# Side chains at the interface of a minibinder and a metallopeptidase

The binder covers an exposed strand edge on a metallopeptidase family protein from Tissierellia, along with neighbouring helices and loops that mix hydrophobic and polar side chains.

Target sequence: MSYDIDVIQEILEEIVDEIDQDLFEGLNGGIILKEEIKYHKESINNDLVVLGEYTRFGVLKQILIYYGSIKNQYPDFDREQLKDRLTELVNHELRHHVEYRAGVNDLVREDDEFISKHKEKRGDL

Starting binder, 66 residues: RLPMFVKRDRPGESLLALFKELGANGDVSPEAFDELVRVARAGNKRITEAQAEEFARRFLEDVRAQ

Folding the sequences together gives this model.
Amino acid sequence: MSYDIDVIQEILEEIVDEIDQDLFEGLNGGIILKEEIKYHKESINNDLVVLGEYTRFGVLKQILIYYGSIKNQYPDFDREQLKDRLTELVNHELRHHVEYRAGVNDLVREDDEFISKHKEKRGDL
Amino acid sequence: RLPMFVKRDRPGESLLALFKELGANGDVSPEAFDELVRVARAGNKRITEAQAEEFARRFLEDVRAQ
Repeated sequence: MSYDIDVIQEILEEIVDEIDQDLFEGLNGGIILKEEIKYHKESINNDLVVLGEYTRFGVLKQILIYYGSIKNQYPDFDREQLKDRLTELVNHELRHHVEYRAGVNDLVREDDEFISKHKEKRGDL
Repeated sequence: RLPMFVKRDRPGESLLALFKELGANGDVSPEAFDELVRVARAGNKRITEAQAEEFARRFLEDVRAQ
């Protein structure tokens, strides 16, 4: 079908509404739909594009979705094909967010174990 | 309570730009709150003003807690 950025936004809103909202905890910058195309840095003659990415700028955490990249890769997809592909894309980026959150929790646990081990070495018992 | 929503990135209304400004100043004024509400609404016309206000409040809480 011939689609534009408004169609992509509608599909993304449907996908997000169907996802367990607890998975988005800590994604304080939200999901940003950008008009631009983004070429992969290893692209040769602009043959590789980035469809989406999970980014962190200090405490700001966002998922970016590039409409220009989607249109470049799937110019003639129908709505069902777009929804299927965009669902895979959103889940992929959300997995990065979930893994980051899990890794931060693991790091906190490791710090607690290190402190306990240090106290035992000093013989403060 | 506030469902996740998709925001269109518009020139001059970028959440990232506003976040960087808040971090550089350390100041959270009534004007900064109003700007966050405006940014949230400008990017997604399907949210209510109350939802945009809740977004701004939660965003500022995150910025201050981190």

Every structure here is computed, and every binding outcome is inferred from those structures rather than measured. Each step mutates the baseline, the best design so far. Target residues are labelled as such, and all others belong to the binder.

Step 1. Problem: Loop residue Pro3 grazes target Gln21, and Val63 in helix 3 grazes target Val59. What happens to binding when the binder carries Pro3Gln and Val63Leu? Solution: Predicted binding deteriorates sharply, and the baseline stays. No reliable pose emerges, which such marginal contacts do not explain.

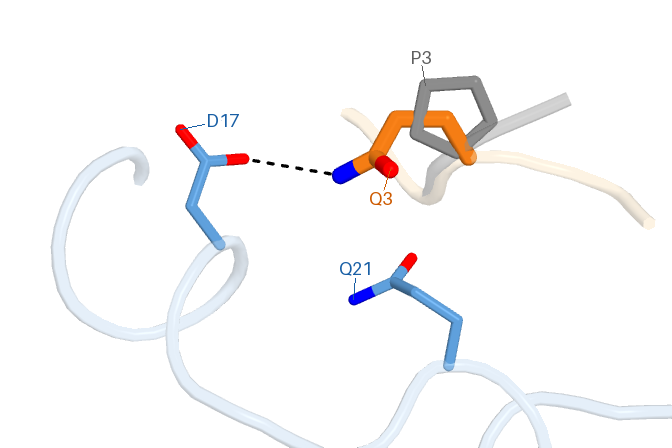
Pro3Gln near target Asp17 and Gln21, with the old side chain gray, the new one orange and target residues blue. Only one of the repeated predictions is pictured each time, with dashes for its possible hydrogen bonds; the text goes by what most predictions agree on, which may be fewer bonds.

Step 2. Problem: Val6, in the binder's strand, rests against target Leu12, Glu13 and Ile31. Leu15 in helix 1 meets target Gly29 and Leu60, and Asp62 in helix 3 brushes target Asn28. Would one anticipate a drop in predicted binding with Val6Ala, Leu15Lys and Asp62Pro? Solution: Yes, much weaker binding is predicted, and the mutations are dropped. The binder cannot be placed with confidence. Lost hydrophobic packing or a proline disrupting the helix could be responsible.

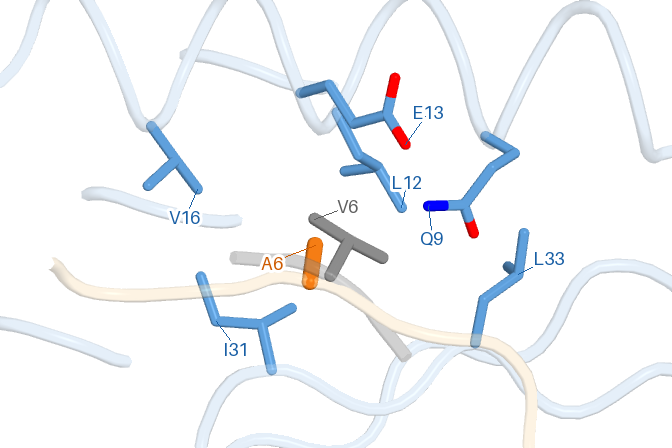
Val6Ala with target Leu12, Glu13, Val16 and Ile31.

Step 3. Problem: In helix 1, Leu16 touches target Phe57 and Leu60, while Phe19 touches target Val59 and Leu60. In the model, do Leu16Ser and Phe19Leu tighten or loosen the complex? Solution: They tighten the modelled complex greatly, giving a new baseline. Ser16 meets target Ile32 and hydrogen-bonds to target Lys34, and Leu19 lies against target Gly29 and Leu60. Leu15 trades target Gly29 for target Ile32, and Lys20 reaches target Phe57. The smaller side chains seem to let the helix reseat, though neither can be credited alone.

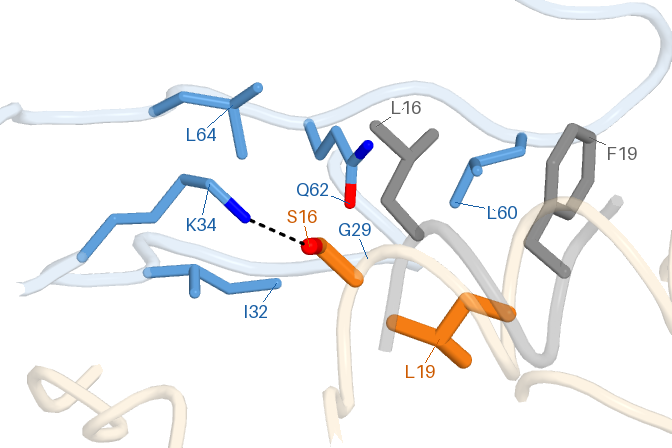
Leu16Ser and Phe19Leu with target Gly29, Ile32, Lys34 and Leu60, the old binder laid onto the new pose.

Step 4. Problem: Strand residue Arg8 touches target Ile5, pairs with target Asp6 and hydrogen-bonds to target Gln9. In helix 1, Leu19 meets target Gly29 and Leu60, and Gly23 just reaches target Val59. Are Arg8His, Leu19Ser and Gly23Val tolerated without loss of affinity? Solution: Yes, predicted affinity even improves, and all three join the baseline. His8 retains target Ile5 and hydrogen-bonds to target Glu35, Ser19 retains target Leu60, and Val23 covers target Phe57 and Val59. Phe5 gains a backbone hydrogen bond to target Ile31. Added hydrophobic cover and fuller strand pairing may both contribute.

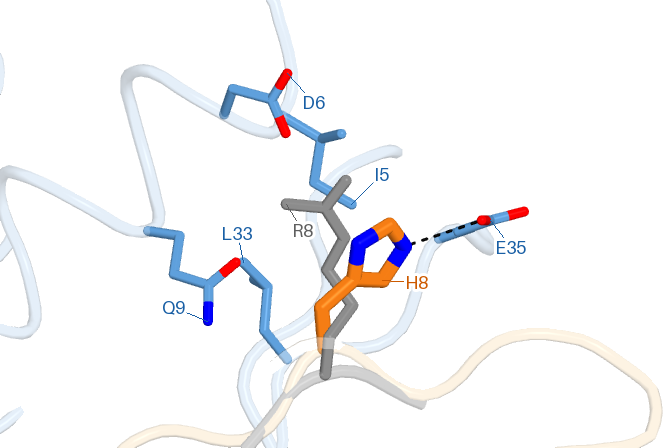
Arg8His with target Ile5, Asp6, Gln9 and Glu35.

Step 5. Problem: Strand residue Lys7 pairs its backbone with target Ile31 and Leu33 and, like Leu15, leans on target Ile32. What happens to binding with Lys7Ala and Leu15Glu? Solution: Predicted binding stays about level, so the baseline stands. Ala7 loses target Ile32 but keeps its pairing, Glu15 still touches that isoleucine, and Phe5 loses its backbone bond. Position 7 probably tolerates trimming because its hydrogen bonds need no side chain.

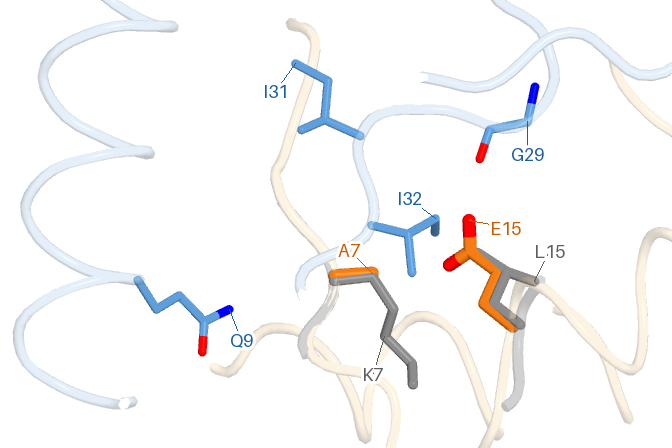
Lys7Ala and Leu15Glu with target Ile31 and Ile32.

Step 6. Problem: Ser19 sits against target Leu60, while loop residue Ser14 skims target Lys34 and Phe55 in helix 3 skims target Asn28. Would one anticipate a drop in predicted binding with Ser14Thr, Ser19Asp and Phe55Leu? Solution: Yes, far weaker binding is predicted, and the baseline remains. No dependable pose is found. A carboxylate pressed against a leucine is a plausible cause, but it is not isolated here.

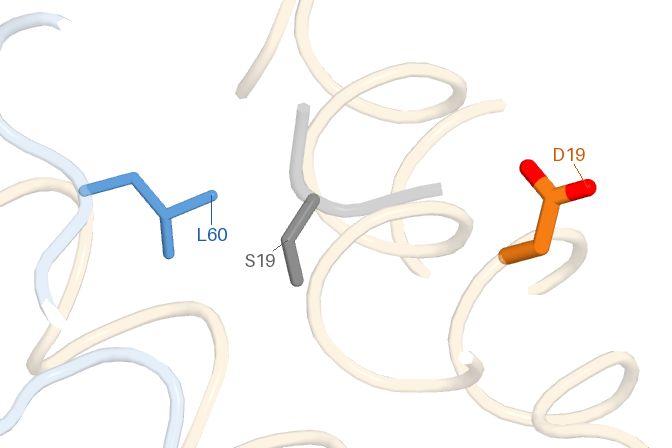
Ser19Asp with target Leu60, the variant laid onto the earlier design's pose.

Step 7. Problem: Loop residue Asp9 touches target Ile32 and pairs its backbone with target Leu33. Arg46, in another loop, forms salt bridges with target Glu13 and Asp17. Do Asp9Lys and Arg46Asn tighten or loosen the modelled complex? Solution: They loosen it severely in the model and are discarded. The pose becomes uncertain. Asparagine cannot replace the salt bridges, and Lys9 might be repelled by target Lys34.

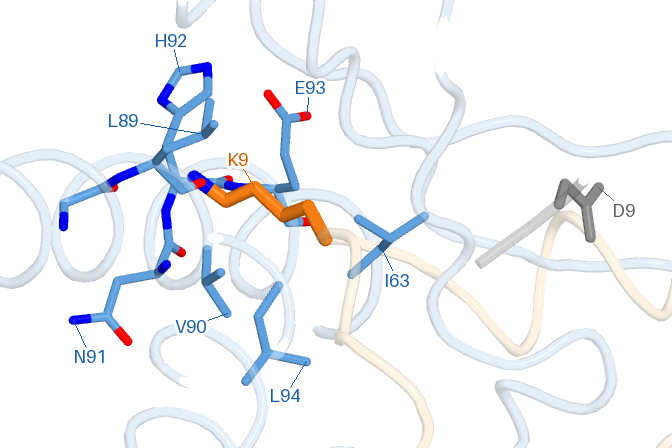
Asp9Lys with target Ile63, Glu88, His92 and Glu93, the variant laid onto the earlier design's pose.

Step 8. Problem: Arg46 bridges target Glu13 and Asp17, and Phe59 in helix 3 lies against target Asn28 and Leu60. Are Arg46Asn and Phe59Asp tolerated without loss of affinity? Solution: No, predicted affinity falls steeply, and neither is kept. No credible pose remains. Arg46Asn is shared with step 7, which casts suspicion on it, but replacing a packed ring with a charge could be costly too.

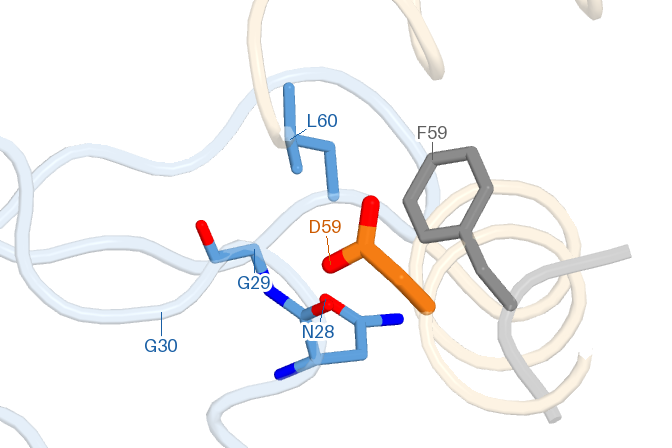
Phe59Asp with target Asn28, Gly29 and Leu60, the variant laid onto the earlier design's pose.

Step 9. Problem: Loop residue Met4 nestles among target Val16, Phe24, Leu27, Gly30 and Ile31, and Lys20 in helix 1 lies along target Phe57 and Leu60. What happens to binding with Met4Ile and Lys20Leu? Solution: Predicted binding deteriorates, leaving the baseline in place. Leu20 keeps both partners, but Ile4 no longer reaches target Gly30 or Ile31, and Lys7 slips off target Ile32. This suggests that the pocket suits long, flexible methionine better than branched isoleucine.

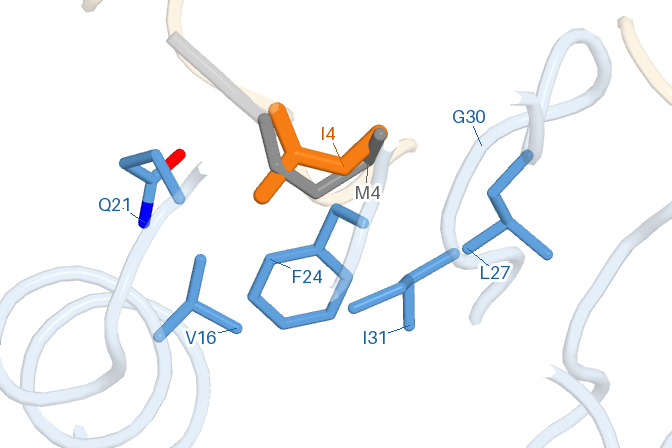
Met4Ile with target Val16, Phe24, Leu27, Gly30 and Ile31.

Step 10. Problem: Asp9 contacts target Ile32 and Leu33, and its loop neighbour Arg10 brushes target Glu35. Would one anticipate a drop in predicted binding with Asp9Phe and Arg10His? Solution: Yes, much weaker binding is predicted, and both are set aside. The model offers no trustworthy placement. A bulky ring may fit poorly where the binder's strand ends, although His10 could contribute.

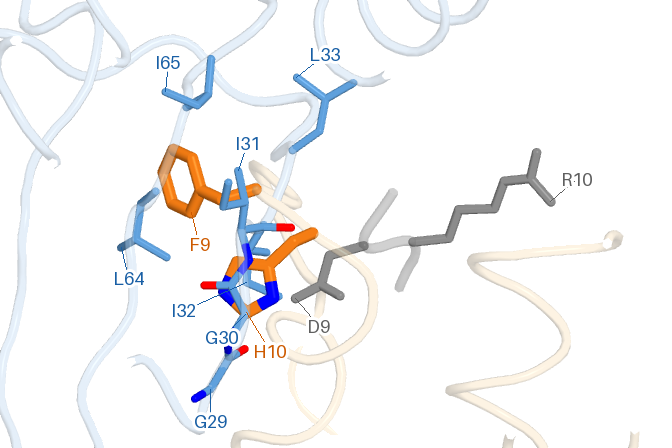
Asp9Phe and Arg10His with target Ile31, Ile32 and Leu33, the variant laid onto the earlier design's pose.

Step 11. Problem: At the binder's tip, Arg1 forms a salt bridge with target Asp22 and Pro3 grazes target Gln21. Lys20 touches target Phe57 and Leu60. Do Arg1Glu, Pro3Lys and Lys20Arg tighten or loosen the modelled complex? Solution: The modelled complex loosens greatly, and the baseline holds. Glu1 has no lasting partner, Lys3 rests on target Gln21, Arg20 keeps only target Phe57, and Phe5 loses its backbone bond. A new salt bridge from Arg58 to target Glu25 does not compensate. Charge reversal near an acid, or loss of proline's rigidity, may unsettle the binder's first residues.

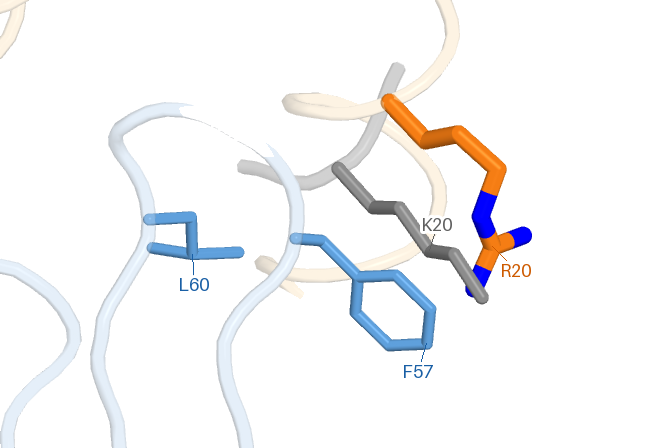
Lys20Arg with target Phe57 and Leu60.

Step 12. Problem: Arg1 pairs with target Asp22, Lys7 leans on target Ile32, and Ala24 in helix 1 touches target Phe57. Are Arg1Lys, Lys7Leu and Ala24Ile tolerated without loss of affinity? Solution: Yes, predicted affinity is about unchanged, and the baseline is retained. Leu7 and Ile24 preserve their predecessors' contacts, while Lys1 loses the salt bridge. That bridge therefore seems dispensable, and its loss alone is unlikely to explain step 11.

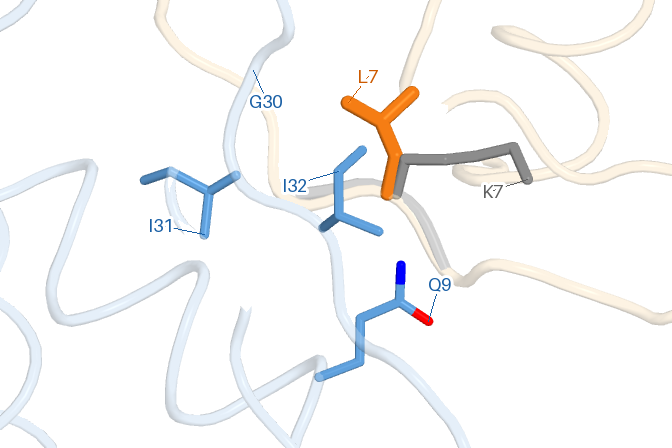
Lys7Leu with target Gly30, Ile31 and Ile32.

Step 13. Problem: Val6 fits against target Leu12, Glu13 and Ile31, Leu15 touches target Ile32, and loop residue Asn44 skims target Gln9 and Glu13. What happens to binding with Val6Thr, Leu15Met and Asn44Gln? Solution: Predicted binding deteriorates drastically, and none is carried forward. No convincing pose results. Since position 15 accepts glutamate in step 5, suspicion falls more on Thr6, which brings a hydroxyl to a largely hydrophobic site.

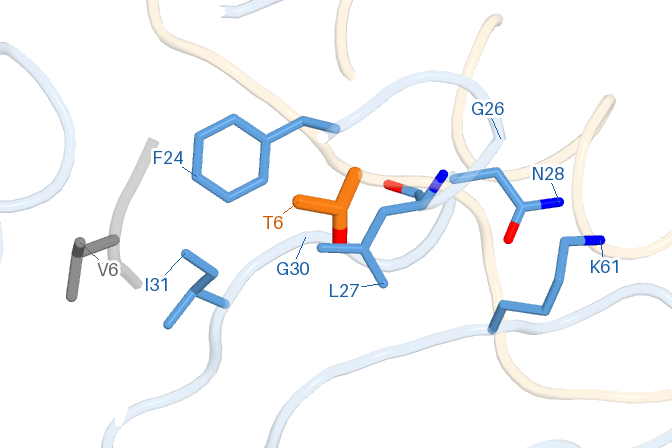
Val6Thr with target Phe24, Leu27 and Ile31, the variant laid onto the earlier design's pose.

Step 14. Problem: Phe59 lies against target Asn28 and Leu60, and Asp62 hydrogen-bonds to that asparagine. Would one anticipate a drop in predicted binding with Phe59Tyr and Asp62Asn? Solution: Yes, far weaker binding is predicted, so the baseline stays. Tyr59 meets target Gly29 and Leu60 and hydrogen-bonds to target Gln62, while Asn62 keeps the bond to target Asn28. However, Leu15 and Ser16 leave target Ile32, and Phe5 loses its backbone bond. Accommodating the hydroxyl may shift the binder at the expense of contacts along the target's strand.

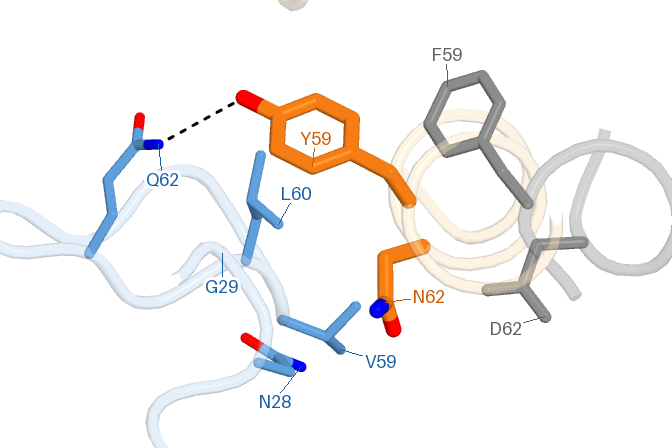
Phe59Tyr and Asp62Asn with target Asn28, Gly29, Leu60 and Gln62, the old binder laid onto the new pose.

Step 15. Problem: Ala24 touches target Phe57, and Phe59 touches target Asn28 and Leu60. Do Ala24Phe and Phe59Asn tighten or loosen the modelled complex? Solution: They loosen it greatly in the model and are dropped. The binder has no well-defined placement. Phe24 might crowd the target, but variants with aspartate, tyrosine and asparagine at position 59 all fare poorly, suggesting a preference for a nonpolar ring there.

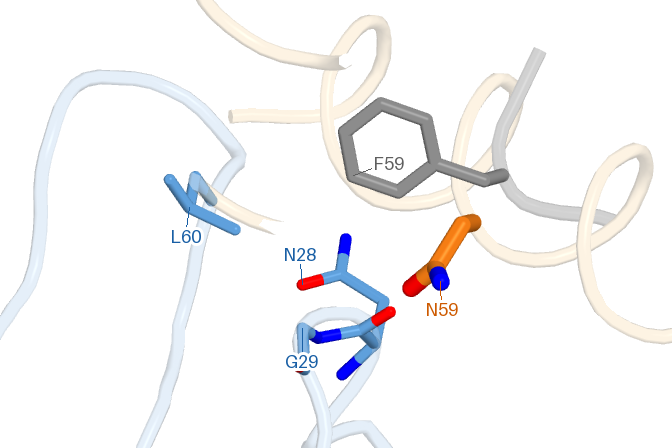
Phe59Asn with target Asn28, Gly29 and Leu60, the variant laid onto the earlier design's pose.

Step 16. Problem: Lys7 leans on target Ile32, and Lys20 lies along target Phe57 and Leu60. Are Lys7Phe and Lys20Asp tolerated without loss of affinity? Solution: Yes, predicted affinity even improves, and this becomes the baseline. Phe7 keeps the backbone pairing and covers target Gly30 and Ile32, while Asp20 touches only target Phe57. Asn44 gains a hydrogen bond to target Glu13, and Phe55 reaches target Gly29. A ring lying over a glycine may add packing that alanine and leucine cannot, though Asp20 may share the credit.

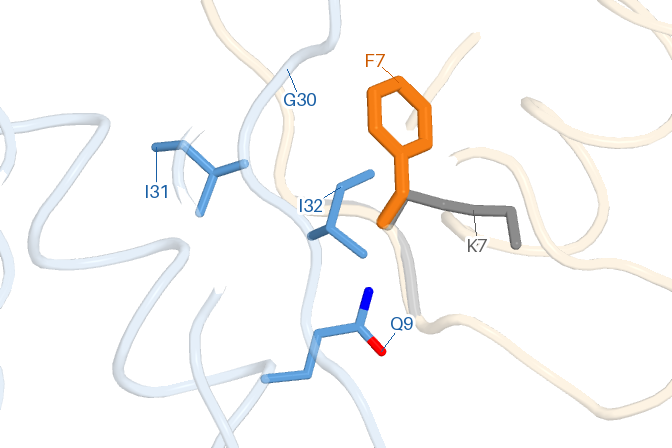
Lys7Phe with target Gly30, Ile31 and Ile32.

Step 17. Problem: Asp20 touches target Phe57, and loop residue Val28 has no consistent target partner. What happens to binding with Asp20Glu and Val28Thr? Solution: Predicted binding stays roughly level, and the baseline is unchanged. Glu20 reaches target Leu60 as well as target Phe57, and Thr28 remains unengaged. The extra reach apparently adds little.

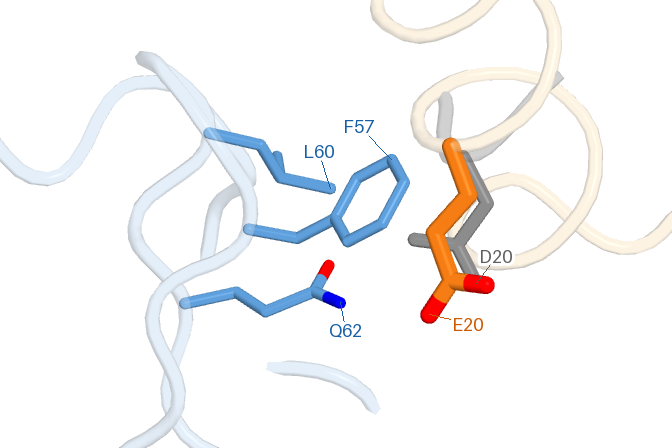
Asp20Glu with target Phe57, Leu60 and Gln62.

Step 18. Problem: Asp9 touches target Ile32, pairs with the backbone of target Leu33 and now forms a salt bridge with target Lys34. Ala24 meets target Phe57. Would one anticipate a drop in predicted binding with Asp9Trp and Ala24Ile? Solution: Yes, much weaker binding is predicted, and neither is kept. Ile24 retains its contact, but Trp9 keeps only target Ile32. Leu15 and Ser16 leave that residue, and Ser16 loses its bond to target Lys34. Because Ala24Ile is tolerated in step 12, the bulky tryptophan is the likelier cause.

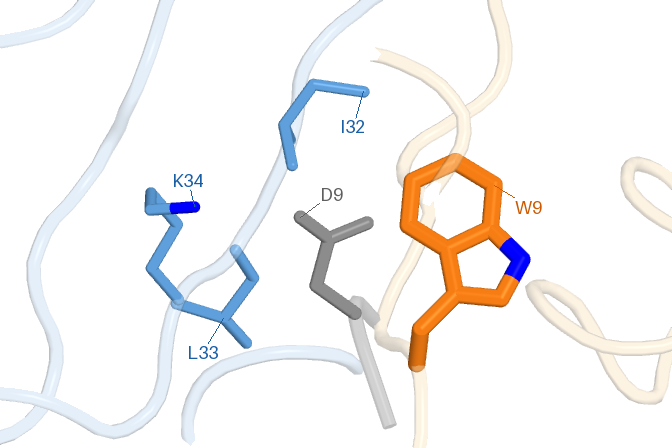
Asp9Trp with target Ile32, Leu33 and Lys34.

The best design overall comes from step 16 and is predicted to bind far better than the start. It carries Lys7Phe, Arg8His, Leu16Ser, Phe19Ser, Lys20Asp and Gly23Val.

Final binder: RLPMFVFHDRPGESLSALSDELVANGDVSPEAFDELVRVARAGNKRITEAQAEEFARRFLEDVRAQ

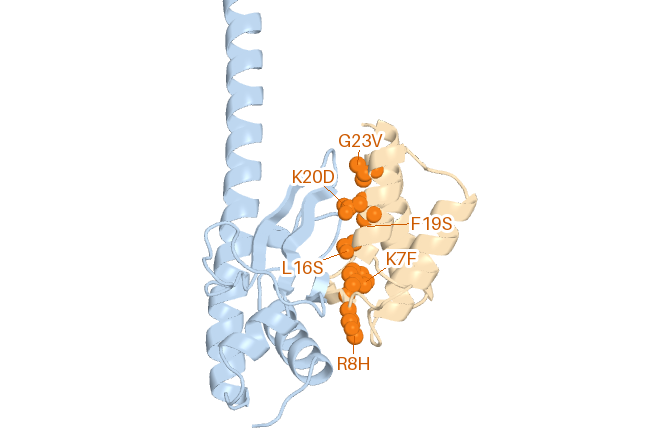
The final complex, with the target pale blue, the binder pale orange and side chains that differ from the start as orange spheres.

What does this target want from a binder? Because the mutations come in groups, preferences at single positions remain inferences. The predictions favor a strand paired with target Ile31 and Leu33, supported by a long hydrophobic Met4, a nonpolar Val6 and a small, acidic Asp9 beside target Lys34. Position 7 is permissive, with phenylalanine in the best design, and His8 reaches target Glu35. In helix 1 they favor small, uncharged residues at 16 and 19, with Val23 against target Phe57 and Val59. Arg46 supplies a positive charge for target Glu13 and Asp17, and Phe59 a nonpolar ring for target Asn28 and Leu60.

The predictions disfavor variants with isoleucine at 4, a smaller or more polar residue at 6, bulk or positive charge at 9, an acid at 19, asparagine at 46 or a polar group at 59. Both variants replacing Pro3 also fare badly, so the predictions support keeping it despite its slight contact.